# Editing an antibody Fv against a Bacillaceae GNAT family acetyltransferase

The target was a GNAT family acetyltransferase from Bacillaceae: MNYSTASLKGEDLVSCVELFRTIFQSAPWLESWSVPAVEERLRDLMNTPKSFGLALYAEGKMIGFTIGNSRRTSGGWNFYIAEFCIDNRLQGRGAGSFLMRSLEEFLEEKGVSSINLLTSHAGDAADFYIKNGFVEKENRIVMVKQT

The starting Fv, numbered sequentially along each chain: VH: QVQLQQSDAELVKPGASVKISCKASGYDFSSKFYHWAKQKPEQGLEWIGYIDAYSGITKYNEKFKGKATLTADKSSSTAYMQLNSLTSEDSAVYFCKRGNVLHWGQGTTLTVSS VL: DIQMTQSPASLSVSVGETVTITCRASENIQIWLAWYQQKQGKSPQLLVYAASTLKDGVPSRFSGSGSGTQYSLKINSLQSEDFGSYYCQHYTSPPFTFGGGTRLEIK

Predicted structure:
């Protein structure tokens, strides 16, 4: 498979919305997303301070994308991956790892020294990130309060 | 500290092939992309293509498809560019670089002369 | 392919002057543009990336600006070591084309 990436632009939003819904309404996530809700989420991510994203292409078709933003920390710059998704039909074929390596090329240029994200223990998502050099931080937890 | 060391200048005859090397040191070679560029004397730069050293996936400028072949050898931390069917138009300085913009090799001068 | 039009092609100036070099992209490249300096016989060296971010160690008399399709490199109070060639390059998507270059010469 011959992949390439390009920086995300505003005109990519429609394609990202369609792809996002296709991926996350399917197994294993099975989420219910309206078009307006996805559009709002992705537009807000694109407009977040220090936002950056990449689109992944195979044979001229967008097959995945990632969006995140850089955050100042006491130890330097950290990049938070807010969305990272690959067309379900192409998972396990190196597409996600190629997108990750492409992202790292841009992040090195920006002086980013660490990348973090939130992911589920369920499914293959954690295994993918471990394969790509991430480590689980067991001394951190996610706290939720219903309001 | 990143360093890219390219192979020495080459003088070759038309019709031959040449393989230019770019040896990386100071970091994990296989986690990076390596790009190549051409510069004819007193002229501008042309982007040739890149290789993802991890997967071997390449992307070429259409102008150089069939002319250039990019490979990477993880065991020696070396990226290679082979140029085929050389003509005088291929006489140039060739640079390797790591990543989109950051680190450039010192250049390799290729002279194609009958 | 995105074409990069760089101007001027050459410029003859004196030490202490301020110069501006421009690049125009044939389509929107957002901010994904780099500026390089190249001394005769040497490899290009990065000055600016992401249109306006100065690489560490580059003197503050260099500055980049622009977005969309129009970009500039400015050199304030030119120094003798600043003479040489300058190139822009976009890196939004392959092919990552360069501008035609600007040769900056001492008057």
């Amino acid at each position: 498979m011959n992949y390439s990436t390009a920086s995300l632009k505003g005109e990519d939003l429609v394609s990202c919305v369609e792809l996002f819904r296709t991926i996350f309404q399917s197994a294993p996530w099975l989420e219910s997303w309206s078009v307006p809700a996805v559009e709002e989420r992705l537009r807000d991510l694109m407009n977040t301070p220090k936002s950056f994203g990449l689109a992944l292409y195979a044979e001229g078709k967008m097959i995945g994308f990632t969006i995140g933003n850089s955050r100042r920390t006491s130890g330097g710059w950290n990049f938070y991956i807010a969305e990272f998704c690959i067309d379900n039909r192409l998972q396990g074929r190196g597409a996600g790892s190629f997108l990750m390596r492409s992202l790292e090329e841009f992040l090195e240029e920006k002086g980013v020294s660490s990348i973090n994200l939130l992911t589920s223990h369920a499914g293959d998502a954690a295994d993918f990130y471990i394969k790509n050099g991430f480590v689980e931080k067991e001394n951190r937890i996610v706290m939720v309060k219903q309001t | 500290q990143v360093q890219l060391q390219q192979s020495d200048a080459e003088l070759v005859k038309p019709g031959a092939s040449v393989k230019i090397s770019c040896k990386a040191s100071g970091y994990d070679f296989s986690s990076k992309f390596y790009h190549w560029a051409k510069q004819k004397p007193e002229q501008g730069l042309e982007w040739i293509g890149y290789i993802d050293a991890y997967s071997g996936i390449t992307k070429y400028n259409e102008k150089f498809k069939g002319k250039a072949t990019l490979t990477a050898d993880k065991s020696s931390s070396t990226a290679y560019m082979q140029l085929n069917s050389l003509t005088s138009e291929d006489s140039a300085v060739y640079f390797c670089k790591r990543g989109n913009v950051l680190h450039w090799g010192q250049g390799t001068t290729l002279t194609v002369s009958s | 392919d995105i074409q990069m039009t760089q101007s001027p092609a050459s410029l003859s100036v004196s030490v202490g002057e301020t110069v501006t070099i421009t690049c125009r992209a044939s389509e929107n490249i957002q901010i994904w543009l780099a500026w390089y300096q190249q001394k005769q016989g040497k490899s290009p060296q990065l000055l600016v990336y992401a249109a306006s971010t100065l690489k560490d160690g580059v003197p503050s008399r260099f500055s980049g600006s622009g977005s969309g399709t129009q970009y500039s490199l400015k050199i304030n109070s030119l120094q003798s070591e600043d003479f040489g060639s300058y190139y822009c390059q976009h890196y939004t998507s392959p092919p990552f084309t360069f501008g035609g270059g600007t040769r900056l010469e001492i008057k």

All structures and binding changes described here were computed predictions, and none was measured.

1. The first design changed Y to W at position 50 of VH, in CDR-H2, and was predicted to be strongly deleterious. The tyrosine had only grazed target Y3, S4 and F98. With tryptophan, no reliable complex emerged, so there were no new contacts to inspect. The larger ring may not have fitted. The starting Fv remained the running best.

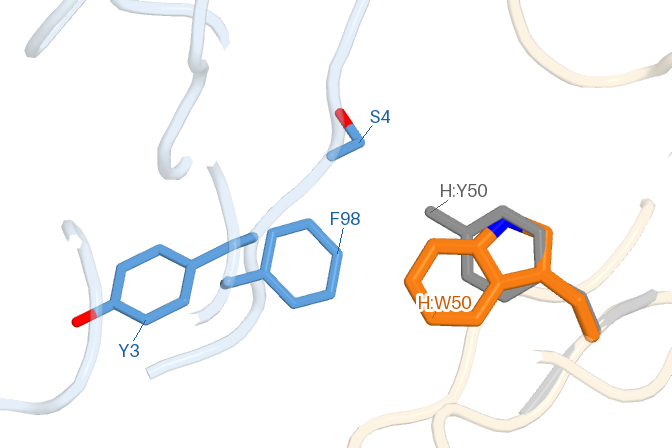
VH Y to W at position 50, overlaid on the earlier pose near target Y3, S4 and F98, with the old side chain gray, the new one orange and target residues blue. Each close-up shows one of several predicted models, with close polar atoms joined by dashes; the discussion ignores those that don't recur across predictions.

2. Changing G to E at position 99 of VH, in CDR-H3, scored far below the running best. The glycine had just brushed E105 on a target helix, and the variant could not be placed with confidence. Glutamate plausibly brought both bulk and a repelling charge to this acidic surface.

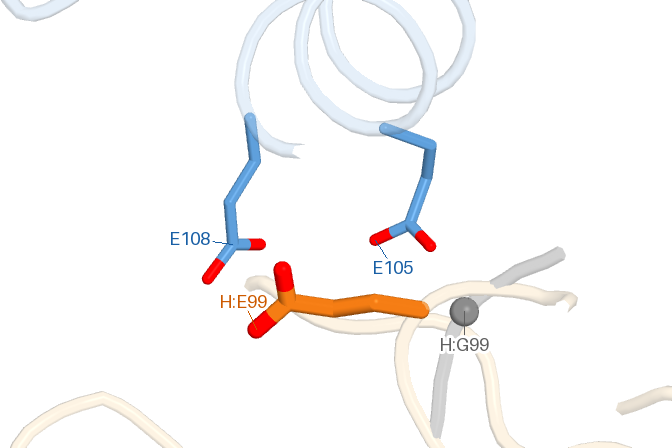
VH G to E at position 99, overlaid on the earlier pose near target E105 and E108.

3. An edit of T to Q at position 92 of VL, in CDR-L3, was predicted to be beneficial. Threonine had formed a backbone-to-backbone hydrogen bond with S7 on a target strand. Glutamine kept it, hydrogen-bonded to the S7 backbone through its side chain as well, and lay against target S7 and K9. Its longer polar reach apparently outweighed the loss of the hydrogen bond between VL Q30 and target S7. This became the running best.

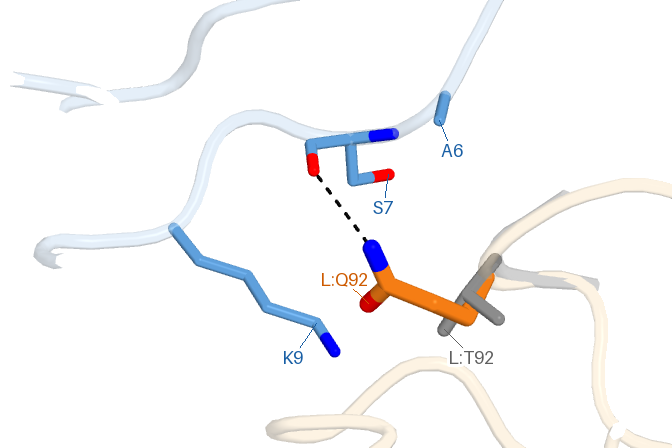
VL T to Q at position 92, with target A6, S7 and K9.

4. Changing Y to F at position 49 of VL, a framework site, scored above the running best and was carried forward. Tyrosine had rested against target E109 and hydrogen-bonded to its backbone. Phenylalanine kept only the ring contact. The hydroxyl was therefore probably dispensable, though the contacts did not explain why removing it helped.

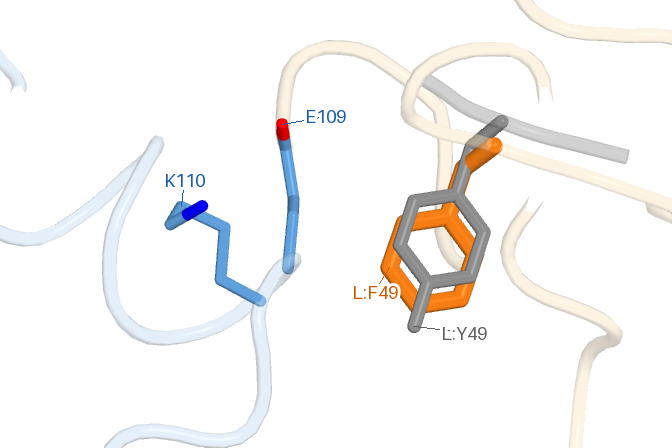
VL Y to F at position 49, with target E109 and K110.

5. The edit V to I at position 101 of VH, in CDR-H3, was predicted to be neutral. Both branched side chains leaned on target E109, but in the variant VL F49 lost its contact there. The extra carbon may simply have traded one contact for another. The running best kept valine.

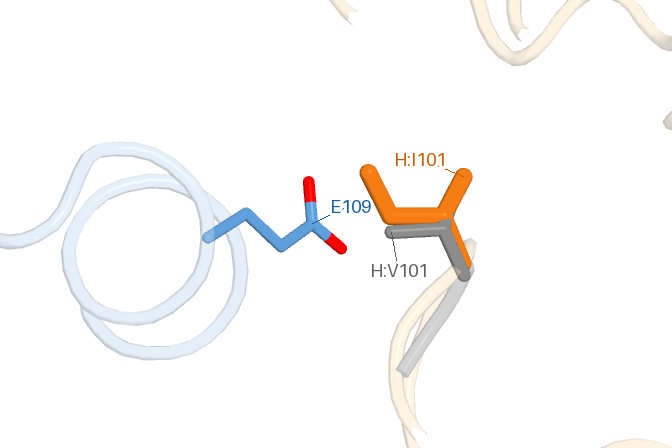
VH V to I at position 101, with target E109.

6. Changing Y to T at position 54 of VH, in CDR-H2, was predicted to be tolerated, with no clear gain. Threonine touched the target's helical R101, as tyrosine had. Aromatic rings often pair well with arginine, but a small side chain seemed sufficient here. The edit was not kept.

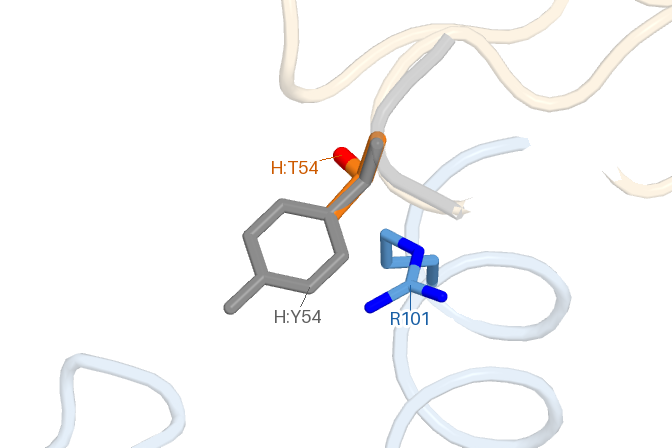
VH Y to T at position 54, with target R101.

7. A design with F to W at position 49 of VL scored below the running best. Phenylalanine had contacted target E109, and tryptophan extended to K110 as well. Touching more of the target did not help. Taken with the tyrosine result, this suggested that the site preferred a compact, nonpolar ring, and phenylalanine stayed.

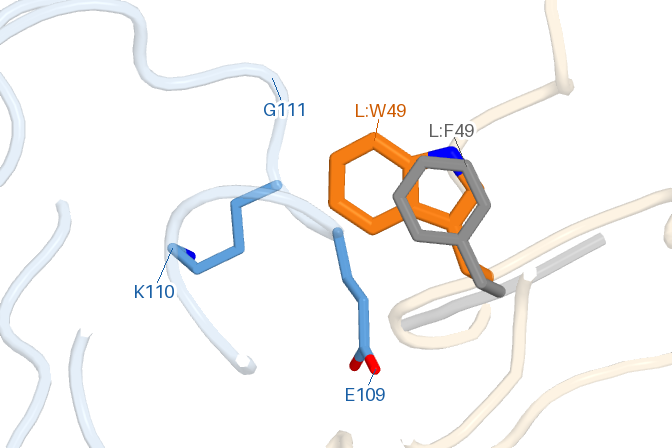
VL F to W at position 49, with target E109, K110 and G111.

8. The edit G to R at position 99 of VH was predicted to be severely damaging. In the running best, the glycine lay at the fringe of target E105 and E109. Arginine might have complemented those acids, yet it gave no dependable structure. Since both charges had fared badly, the likelier problem was lack of room, or a loop shape that required glycine.

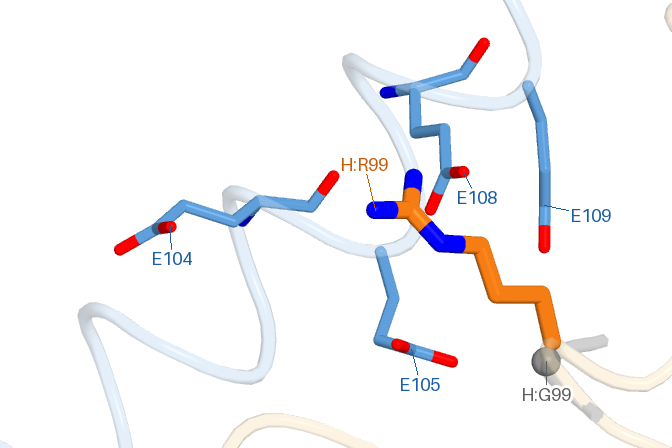
VH G to R at position 99, overlaid on the earlier pose near target E104, E105, E108 and E109.

9. Changing S to F at position 55 of VH, in CDR-H2, scored far below the running best. Serine had made only glancing contact with target F98 and R101. Phenylalanine pressed against target G94, S97 and R101, while VH D52 lost its packing against R101, though not its salt bridge. The ring may have disturbed how the loop sat on the helix.

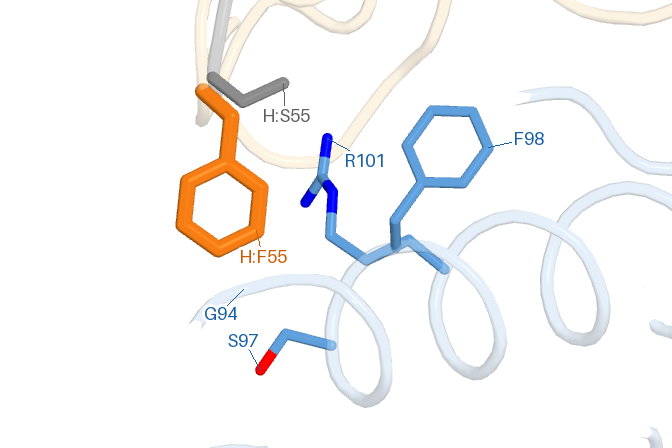
VH S to F at position 55, with target G94, S97, F98 and R101.

10. An edit of F to R at position 33 of VH, in CDR-H1, was predicted to be strongly deleterious. Phenylalanine had covered target F98, R101, S102 and E105 along the helix face. With arginine, the binding arrangement became too uncertain to interpret. The edit probably removed a central hydrophobic contact while placing a positive charge beside target R101.

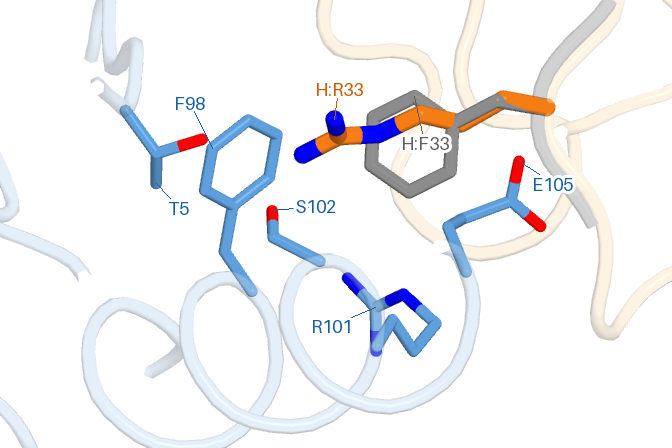
VH F to R at position 33, overlaid on the earlier pose near target F98, R101, S102 and E105.

11. The design with N to S at position 100 of VH, in CDR-H3, scored well below the running best, a large drop. Asparagine had nestled against target E109 and hydrogen-bonded to it through both backbone and side chain. Serine instead made a backbone hydrogen bond to target E105, and VH H35 also gained a bond to E105. These apparently did not compensate for losing the hold on E109.

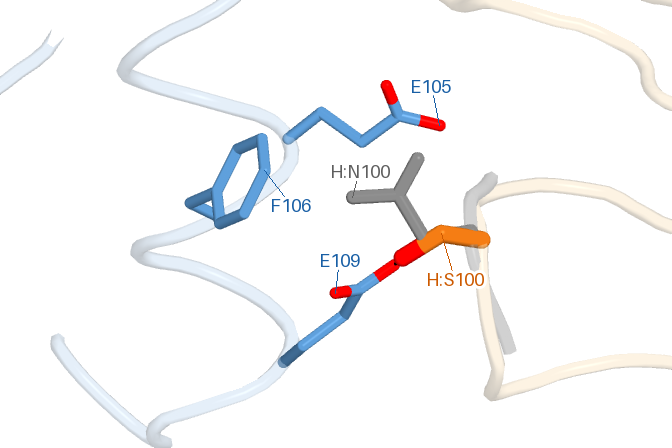
VH N to S at position 100, with target E105, F106 and E109.

12. Changing K to F at position 59 of VH, in CDR-H2, was predicted to be advantageous. Both residues lay against S4 on a target strand, so the contacts alone did not account for the gain. A rigid, uncharged ring may have made a better surface than a flexible lysine with no salt-bridge partner on the target. This design became the running best.

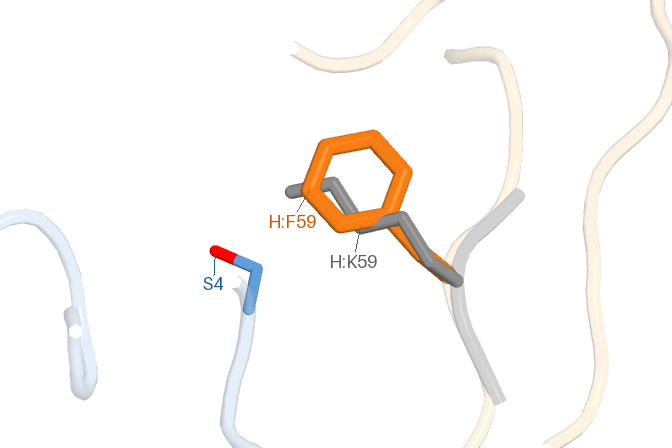
VH K to F at position 59, with target S4.

13. The edit W to Q at position 32 of VL, in CDR-L1, was predicted to be neutral. Tryptophan had sat against target S7, F52, F106 and K110, whereas glutamine only skimmed these and E109. The VL Q92 backbone gained a hydrogen bond to target S7, and the VL N28 backbone lost its bond to target K9. The large ring seemed less important than its contacts implied, but the running best retained it.

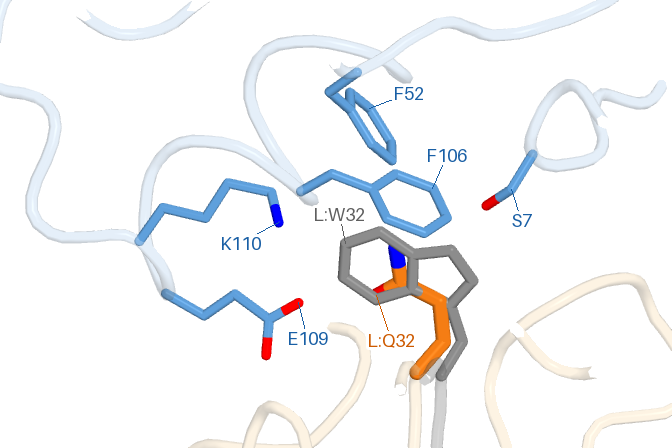
VL W to Q at position 32, with target S7, F52, F106, E109 and K110.

14. Changing Q to L at position 92 of VL was predicted to be severely damaging. Leucine preserved the backbone pairing with target S7 and touched S7 and K9, but it could not make glutamine's side-chain hydrogen bond. VH N100 gained contact with target F106, and VL N28 lost its bond to target K9. That last loss had been tolerated in the previous design, so the likelier cause was a nonpolar group beside the target's polar backbone. Glutamine stayed.

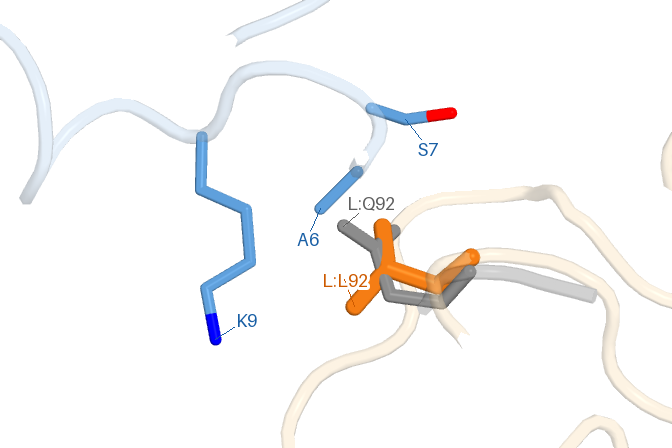
VL Q to L at position 92, with target A6, S7 and K9.

15. A design with W to M at position 32 of VL scored about level with the running best. Methionine kept tryptophan's hydrophobic contacts with target F52 and F106 and gave up those with S7 and K110. Together with the glutamine result, this suggested a permissive position. The edit was not carried forward.

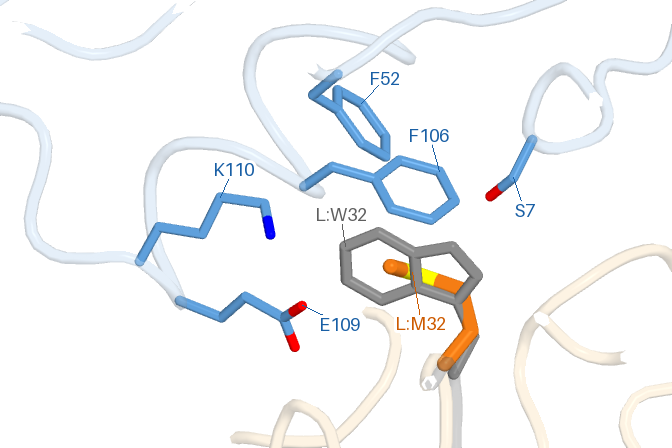
VL W to M at position 32, with target S7, F52, F106, E109 and K110.

The best design overall was design 12, which combined T to Q at VL position 92, Y to F at VL position 49 and K to F at VH position 59. It scored far above the starting Fv, with a confidently predicted interface.

Its sequence was: VH: QVQLQQSDAELVKPGASVKISCKASGYDFSSKFYHWAKQKPEQGLEWIGYIDAYSGITFYNEKFKGKATLTADKSSSTAYMQLNSLTSEDSAVYFCKRGNVLHWGQGTTLTVSS VL: DIQMTQSPASLSVSVGETVTITCRASENIQIWLAWYQQKQGKSPQLLVFAASTLKDGVPSRFSGSGSGTQYSLKINSLQSEDFGSYYCQHYQSPPFTFGGGTRLEIK

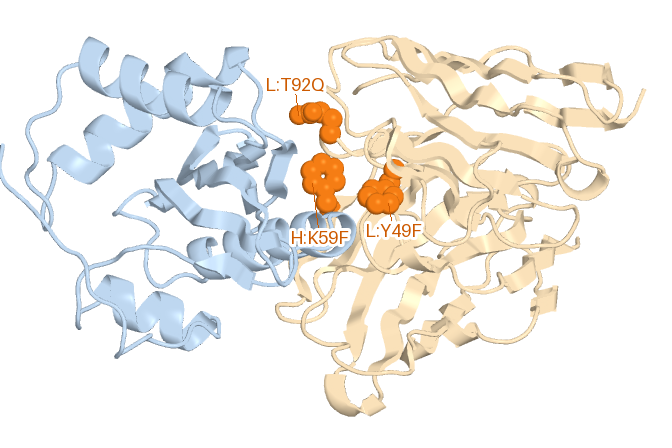
The whole final complex, with the target pale blue, the binder pale orange and the side chains that differ from the start as orange spheres.

The predictions favored a binder that covered both the target helix spanning F98 to K110 and the N-terminal stretch from Y3 to K9. On the helix, they favored an aromatic ring at VH 33 and a compact, nonpolar ring at VL 49. Asparagine was preferred to serine at VH 100, although its contacts with target E109 were absent from the final model, where VL Y91 hydrogen-bonded to that residue. Salt bridges joined VH D52 to target R101, VH K32 and R98 to target E108, and VL E27 to target K9, but no edit tested them directly.

Along the N-terminal stretch, the predictions favored a long polar side chain at VL 92, able to hydrogen-bond to the target S7 backbone, and phenylalanine over lysine at VH 59. VH 54, VH 101 and VL 32 accepted the substitutions tried without clear gain. The predictions argued against extra bulk at VH 50, VH 55 and VL 49, arginine at VH 33, leucine at VL 92, and replacing the glycine at VH 99 with a long side chain of either charge.